# Swapping residues in a nanobody against dTTP/UTP pyrophosphatase

The target is dTTP/UTP pyrophosphatase from *Alkaliphilus metalliredigens*: MERLILASNSPRRKEILQNLHVKFDIIVSDVDEVFNEKDHPAKIVETLAYLKAEDVANRIDRDAIIIGADTIVVKNGIIGKPKNKQDARDILRTLSGDVHEVITGIVVLDTSSGYTVIDHVVTEVYMKKITDEEIERYIATGEPMDKAGAYGIQGRAAVFVEKIVGDYYNVVGLPICKLGEVLHKHFHINLL

The starting nanobody, numbered sequentially along its chain: QVQLVESGGGLVQPGGSLRLSCAASGRSFSRYTMNWVRQPPGKGLEWVSGITNNGDLSTYADSVEGRFTIIRDNDKKMVYLQMTSLKTEDTAVYYCARTKFLRSPVDYEGQGTQVTVSS

Backbone model:
Amino acid sequence: MERLILASNSPRRKEILQNLHVKFDIIVSDVDEVFNEKDHPAKIVETLAYLKAEDVANRIDRDAIIIGADTIVVKNGIIGKPKNKQDARDILRTLSGDVHEVITGIVVLDTSSGYTVIDHVVTEVYMKKITDEEIERYIATGEPMDKAGAYGIQGRAAVFVEKIVGDYYNVVGLPICKLGEVLHKHFHINLL
Amino acid sequence: QVQLVESGGGLVQPGGSLRLSCAASGRSFSRYTMNWVRQPPGKGLEWVSGITNNGDLSTYADSVEGRFTIIRDNDKKMVYLQMTSLKTEDTAVYYCARTKFLRSPVDYEGQGTQVTVSS
Repeated sequence: MERLILASNSPRRKEILQNLHVKFDIIVSDVDEVFNEKDHPAKIVETLAYLKAEDVANRIDRDAIIIGADTIVVKNGIIGKPKNKQDARDILRTLSGDVHEVITGIVVLDTSSGYTVIDHVVTEVYMKKITDEEIERYIATGEPMDKAGAYGIQGRAAVFVEKIVGDYYNVVGLPICKLGEVLHKHFHINLL
Repeated sequence: QVQLVESGGGLVQPGGSLRLSCAASGRSFSRYTMNWVRQPPGKGLEWVSGITNNGDLSTYADSVEGRFTIIRDNDKKMVYLQMTSLKTEDTAVYYCARTKFLRSPVDYEGQGTQVTVSS
């Protein structure tokens, strides 16, 4: 049983930590993602990240450091996962040729003391003008359907992203630079 | 070892405002989540609001959202509940309570302070 627990079922977050050769366990949270849509997006992701980490903390009976995370895409409101292929098309047209934000909330909490650090990271993503033909080919891959904003930067949508301002790993789903700083400063854990 | 003492209750008219205070004693106040819970006349306890150890996250019951604000001051070991737009339904004994996390069992609570909202 490892000291670090990732409270997430995200393959992308798992991969980021695995690539650093960090030893950790995964325990998936089972919480309703309920939030006040009037709240600022940063508060929303911080709240959801906290609820995920808290759920895992309340279910285990050992000392551990739990990492929770939640990621949203924001452009004139929060953009979730597409409901169907037409929604995916509409989302991609909205993002095309413009800038949007990806915001990840992170929570690190200590089950032994209750000590908790909550933070968020924002990255701006600039998309090229995407043609209708490109949108149709991308949707045909199936990649959009399980991703907020109908795209994943690590996959085939890499050809749509002109630049980012901020942390790339935040767009993937885990802002590893900020997480490493929190773990070091507040929990005396070194990722590297 | 840990004591929580509420104050600031009283009689107030509907639409009025009131600020409750909770003074904490003991070690490690800044490690714990603090909550307000209330007990209306003839009813059980209901959770009102919670605030994480550093104050980064505050949560509220639907019935008080937008009207109440929870605040903590870790240097003074104080928790406050700023109540506005009070309704007769807010009449209750209000308790300050400590938990490890927002949705954890209460491990310490105070003696309570009475709030009465009546015309």

All structures and effects on binding described here are a prediction model's presumably reasonable guesses, and none has been measured.

## Round 1: R103T

What happens when threonine replaces arginine in the binder's CDR3 loop?

The swap is probably disfavored by the calculation, so R103 stays. Threonine still hydrogen-bonds to E54 on a target helix, but it cannot form arginine's salt bridge. The bonds from binder positions 103 and 104 to target N58 also disappear, which may add to the cost.

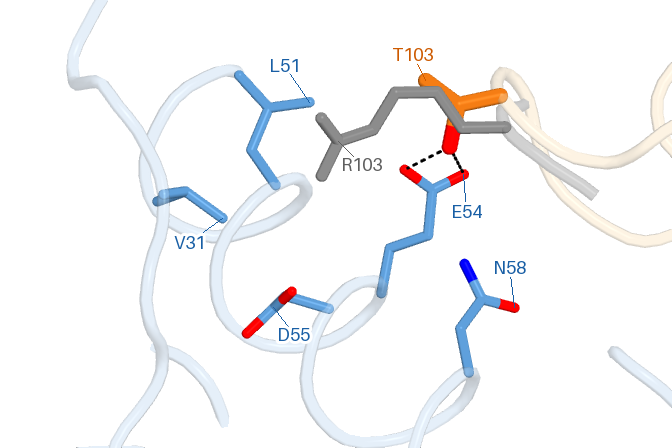
R103T, with the old side chain gray, the new one orange, and target residues including E54 and N58 blue. The close-ups each come from a single predicted structure, whose polar contacts are dashed; some don't hold up in repeat predictions, and the text doesn't count them.

## Round 2: D56V

How does hydrophobic valine compare with aspartate in CDR2?

It ranks lower. Binder D56 rests against I118 on a target strand, whereas valine only grazes target K43, E46 and I118. Looser packing may be responsible, along with the loss of binder S104's hydrogen bond to target N58.

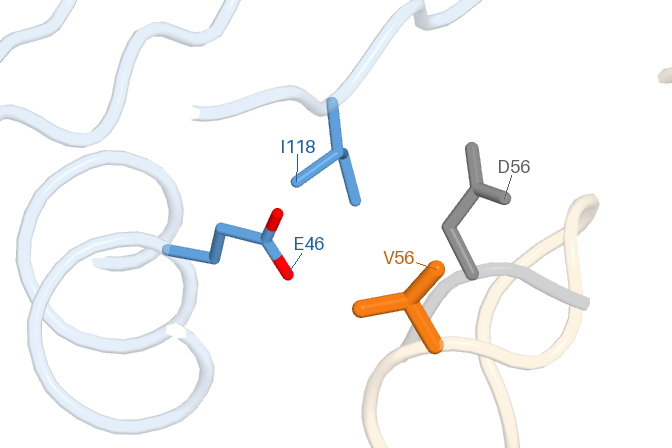
D56V beside target E46 and I118.

## Round 3: S58Q

Does a longer polar side chain at the end of CDR2 matter?

The prediction is essentially unchanged, and S58 stays. Serine and glutamine both merely brush target K43. Elsewhere, binder R31 gains a hydrogen bond and N53 loses one, changes that may offset each other.

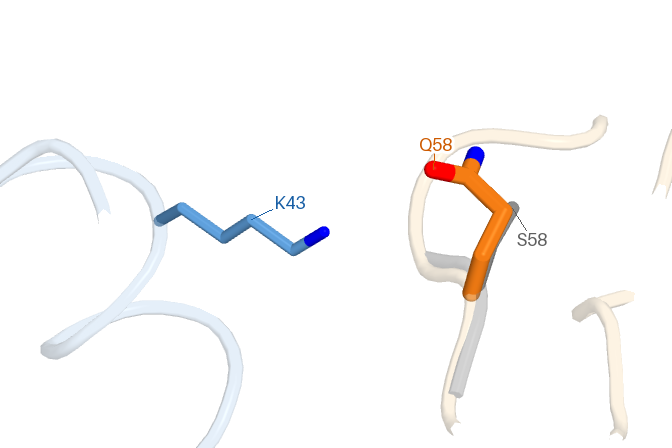
S58Q near target K43.

## Round 4: R103H

What about histidine in place of the CDR3 arginine?

R103H is predicted to boost binding and gives the best design so far. Histidine trades the salt bridge with target E54 for a hydrogen bond, while keeping the backbone bonds to E54 and N58. The salt bridge thus seems dispensable, and holding on to N58 may be what separates histidine from threonine.

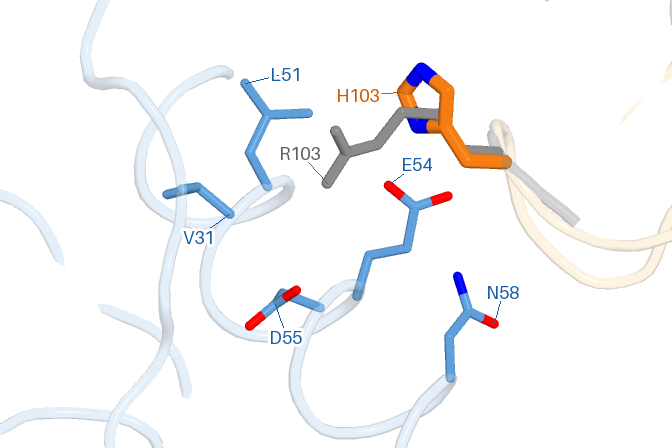
R103H among target L51, E54, D55 and N58.

## Round 5: D56T

How does threonine, shaped like valine but polar, fare at binder position 56?

It comes out behind in the prediction. Like valine, it only skims target I118, and neighboring binder L57 loses its packing against target E46 and I118. New contacts from binder T52, N53 and N54 to the target strand apparently do not compensate.

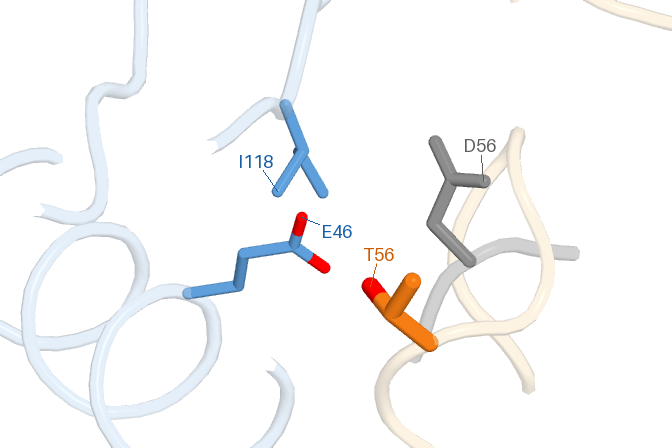
D56T beside target E46 and I118.

## Round 6: L57N

What follows when CDR2's leucine becomes a similarly sized amide?

The design ranks far lower. L57 lies against target E46, T47, Y50 and I118, bridging helix and strand. With asparagine, the nanobody cannot be placed reliably, which suggests that this patch needs a nonpolar partner.

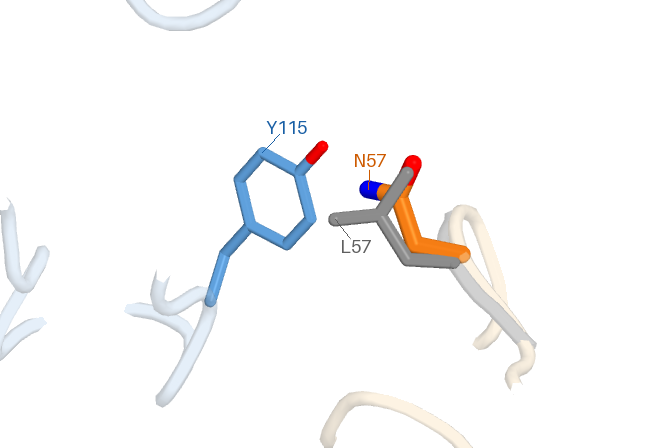
L57N with target Y115, the old binder superimposed on the new pose.

## Round 7: D56L+F101Y

How does leucine in CDR2 combine with an added hydroxyl on CDR3's phenylalanine?

Together they are predicted to diminish binding. Leucine preserves the contact with target I118. Tyrosine still sits against target E54, A57 and L109, exchanging the G114 contact for a hydrogen bond to the T111 backbone. Binder L57 again loses target E46 and I118, a possible cause, though neither swap can be blamed alone.

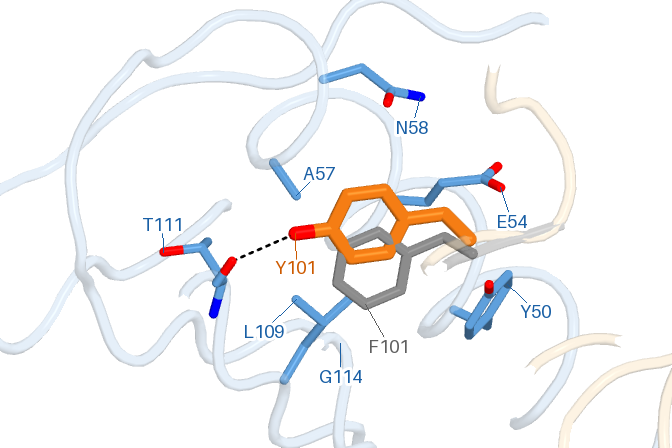
F101Y amid target residues including E54, A57, L109, T111 and G114.

## Round 8: R31D+D56N

What if a charge is reversed in CDR1 and another removed in CDR2?

The calculation disfavors the pair. Binder position 31 gives up its hydrogen bond to target S113 and leans on Y115, while binder N56 keeps its packing on target I118 and adds a bond to that backbone. Contacts mostly increase, so they do not explain the result.

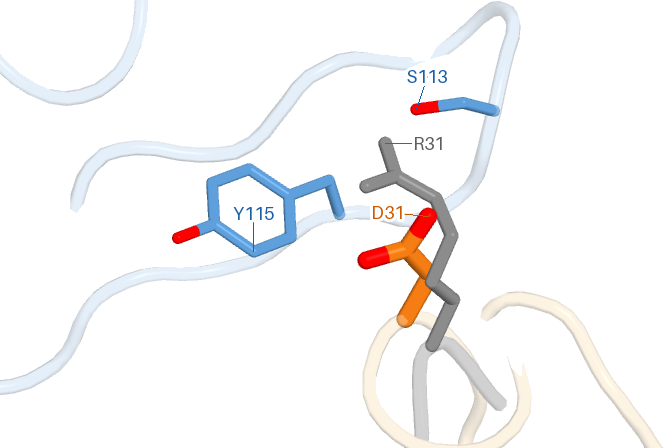
R31D beside target S113 and Y115.

## Round 9: R31Y+L102K

Where do a CDR1 tyrosine and a CDR3 lysine leave the design?

It falls far behind in the prediction, and the pose shifts. Tyrosine hydrogen-bonds to target D110 and contacts S113 and Y115. Lysine only grazes target D61, abandoning leucine's packing on Y50 and its backbone bonds to Y50 and E54. That loss is a plausible cause, although the swaps are not tested separately.

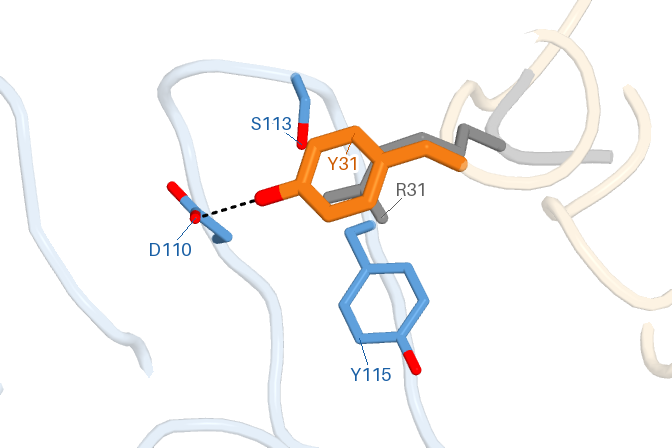
R31Y with target D110, S113 and Y115.

## Round 10: H103Y

How does a larger aromatic ring do at binder position 103?

It is strongly disfavored by the calculation. Histidine is hydrogen-bonded to target E54 and, through its backbone, N58, but tyrosine yields no dependable pose. The bigger ring may be too bulky for this spot on the helix.

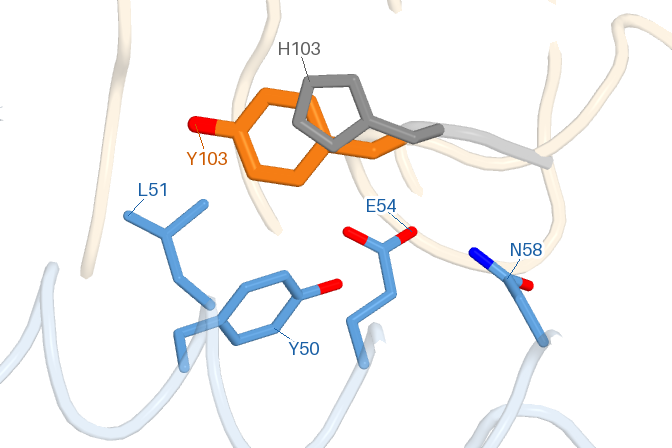
H103Y near target Y50, L51, E54 and N58.

## Round 11: L102R

What does arginine do in place of the CDR3 leucine?

It is predicted to diminish binding sharply. Leucine's fit against target Y50 gives way to an uncertain placement of the whole nanobody. Together with the lysine variant, this suggests that a long, charged side chain is a poor substitute for compact hydrophobic packing here.

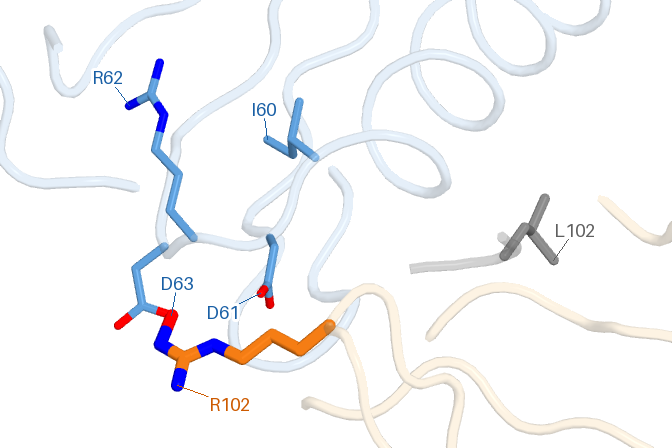
L102R with target I60, D61, R62 and D63, the old binder superimposed on the new pose.

## Round 12: R31H

How does histidine compare with arginine at position 31 in CDR1?

It ranks higher and joins R103H in the best design so far. The hydrogen bond to S113 in a target loop is replaced by packing against Y115, whose aromatic ring may suit histidine's flat shape. Aspartate and tyrosine also reach Y115, but their accompanying swaps obscure the comparison.

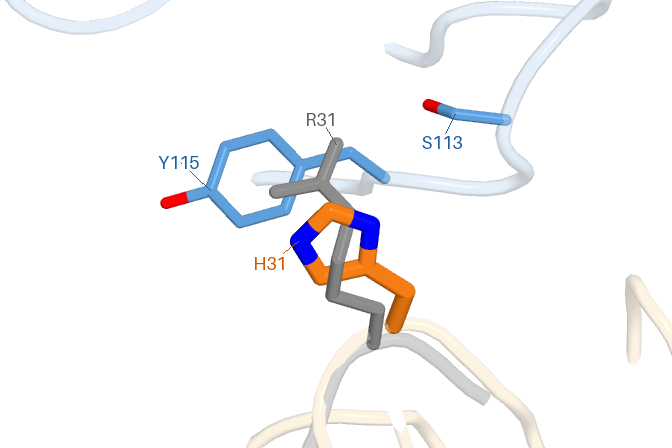
R31H beside target S113 and Y115.

## Round 13: S30D+S58T

What comes of replacing two serines, one in CDR1 and one at the end of CDR2?

The pair comes out ahead in the prediction, and both swaps are carried forward. Neither serine has a steady target contact. Binder D30 only brushes target Y115, and binder T58 finds no lasting partner, so the contacts explain neither the gain nor which swap supplies it.

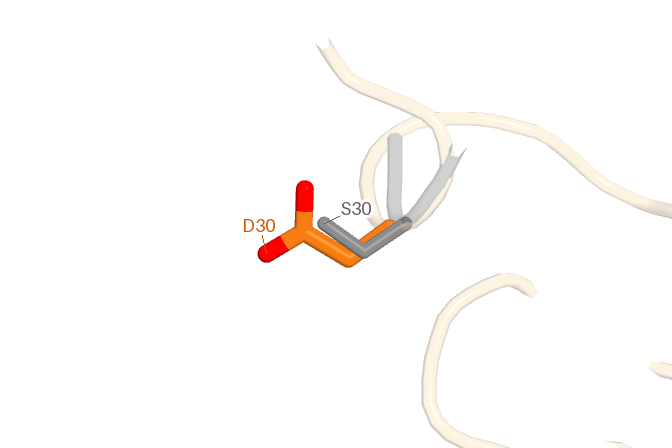
S30D, with no target residue near enough to draw.

## Round 14: D56T

How does threonine at 56 fare now that binder positions 30, 31 and 58 have changed?

This time it ranks about level, and D56 stays. Threonine keeps the packing on target I118, though aspartate's backbone bond to target K43 is lost. Binder L57 also keeps its contacts, and this preserved packing may account for the difference from round 5.

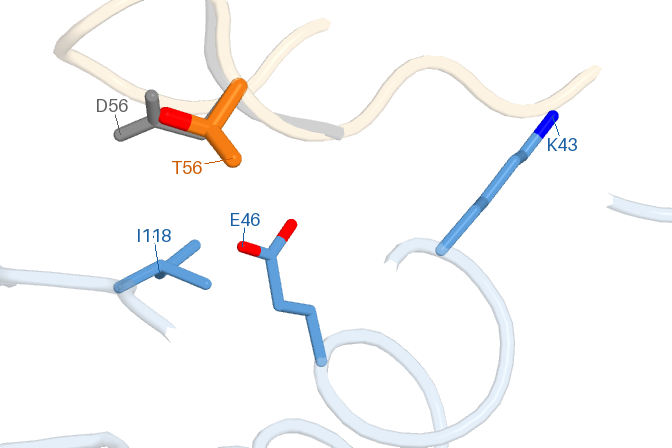
D56T with target K43, E46 and I118.

## Round 15: N53H

What happens when histidine replaces this CDR2 asparagine?

Predicted binding diminishes greatly. Both residues rest on target T116 and hydrogen-bond to its backbone, but the neighbors change. Binder T52 and D56 lose target I118, and binder L57 loses target E46. The larger ring may displace CDR2, outweighing a new contact between binder F101 and target Y50.

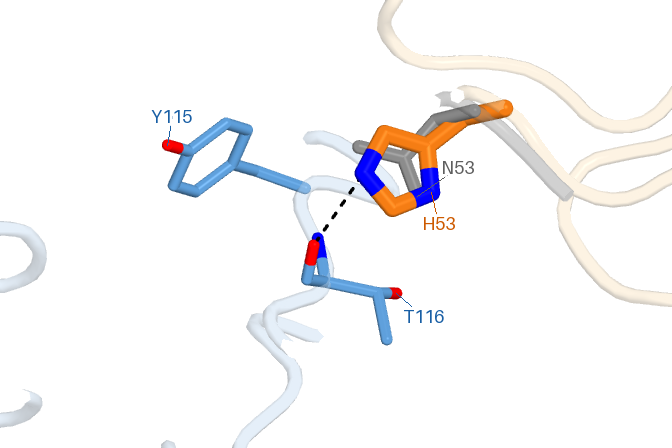
N53H beside target Y115 and T116.

## Round 16: D30M+H31T

How do methionine and threonine fare side by side in CDR1?

They rank lower than the best design so far. Methionine loses aspartate's faint touch on target Y115, while threonine keeps histidine's packing there and bonds to the target's S113 backbone. Binder T52, N53 and L57 all lose some packing, which may matter more, but the effect cannot be assigned to either swap.

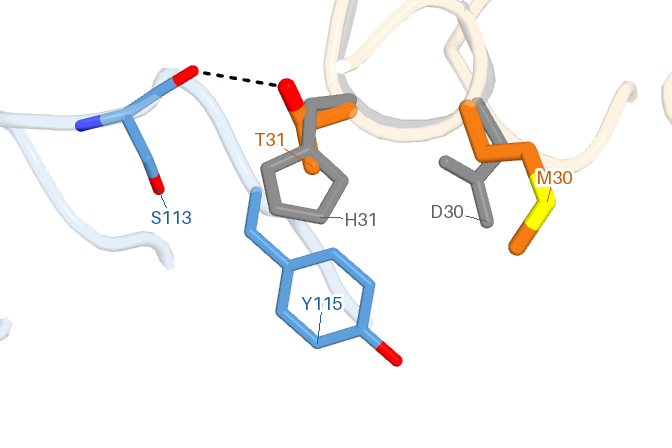
D30M+H31T near target S113 and Y115.

## The final design: S30D+R31H+S58T+R103H

The overall best, reached in round 13, ranks far higher than the starting nanobody and has a confidently predicted interface.

Its sequence: QVQLVESGGGLVQPGGSLRLSCAASGRSFDHYTMNWVRQPPGKGLEWVSGITNNGDLTTYADSVEGRFTIIRDNDKKMVYLQMTSLKTEDTAVYYCARTKFLHSPVDYEGQGTQVTVSS

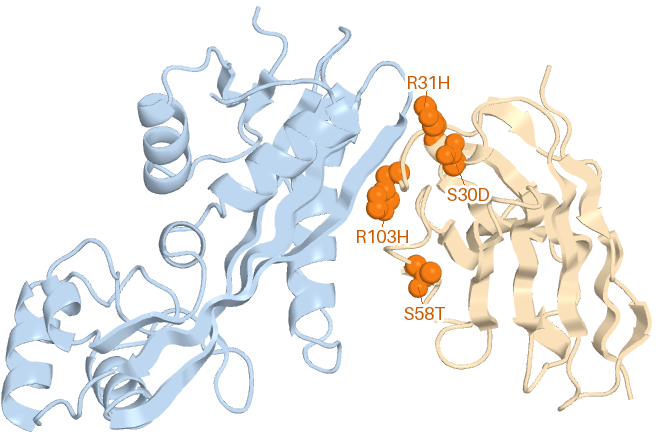
The final complex, with the target pale blue, the binder pale orange, and the side chains from S30D+R31H+S58T+R103H as orange spheres.

## What this target wants from a binder

The predictions favor hydrophobic side chains against the target helix around Y50 and the neighboring strands. Binder L57 spans target T47, Y50 and I118, binder L102 covers target Y50, and binder F101 lays its ring against target A57 and L109.

Hydrogen bonds surround this core. Histidine is the preferred residue tried at binder position 103, engaging target E54 and, alongside binder S104, target N58. Binder K100 holds the target's T111 backbone, and a compact asparagine at binder position 53 holds that of T116. At the edge, the calculation favors binder H31 against target Y115, as well as the binder pair D30 and T58, for reasons that remain unclear.

The predictions argue against a polar residue at binder position 57, a positive charge at 102, and bulkier side chains at 53 or 103. No design replacing D56 comes out ahead. Extra hydrogen bonds do not reliably help, especially when CDR2 loses its packing against target E46 and I118.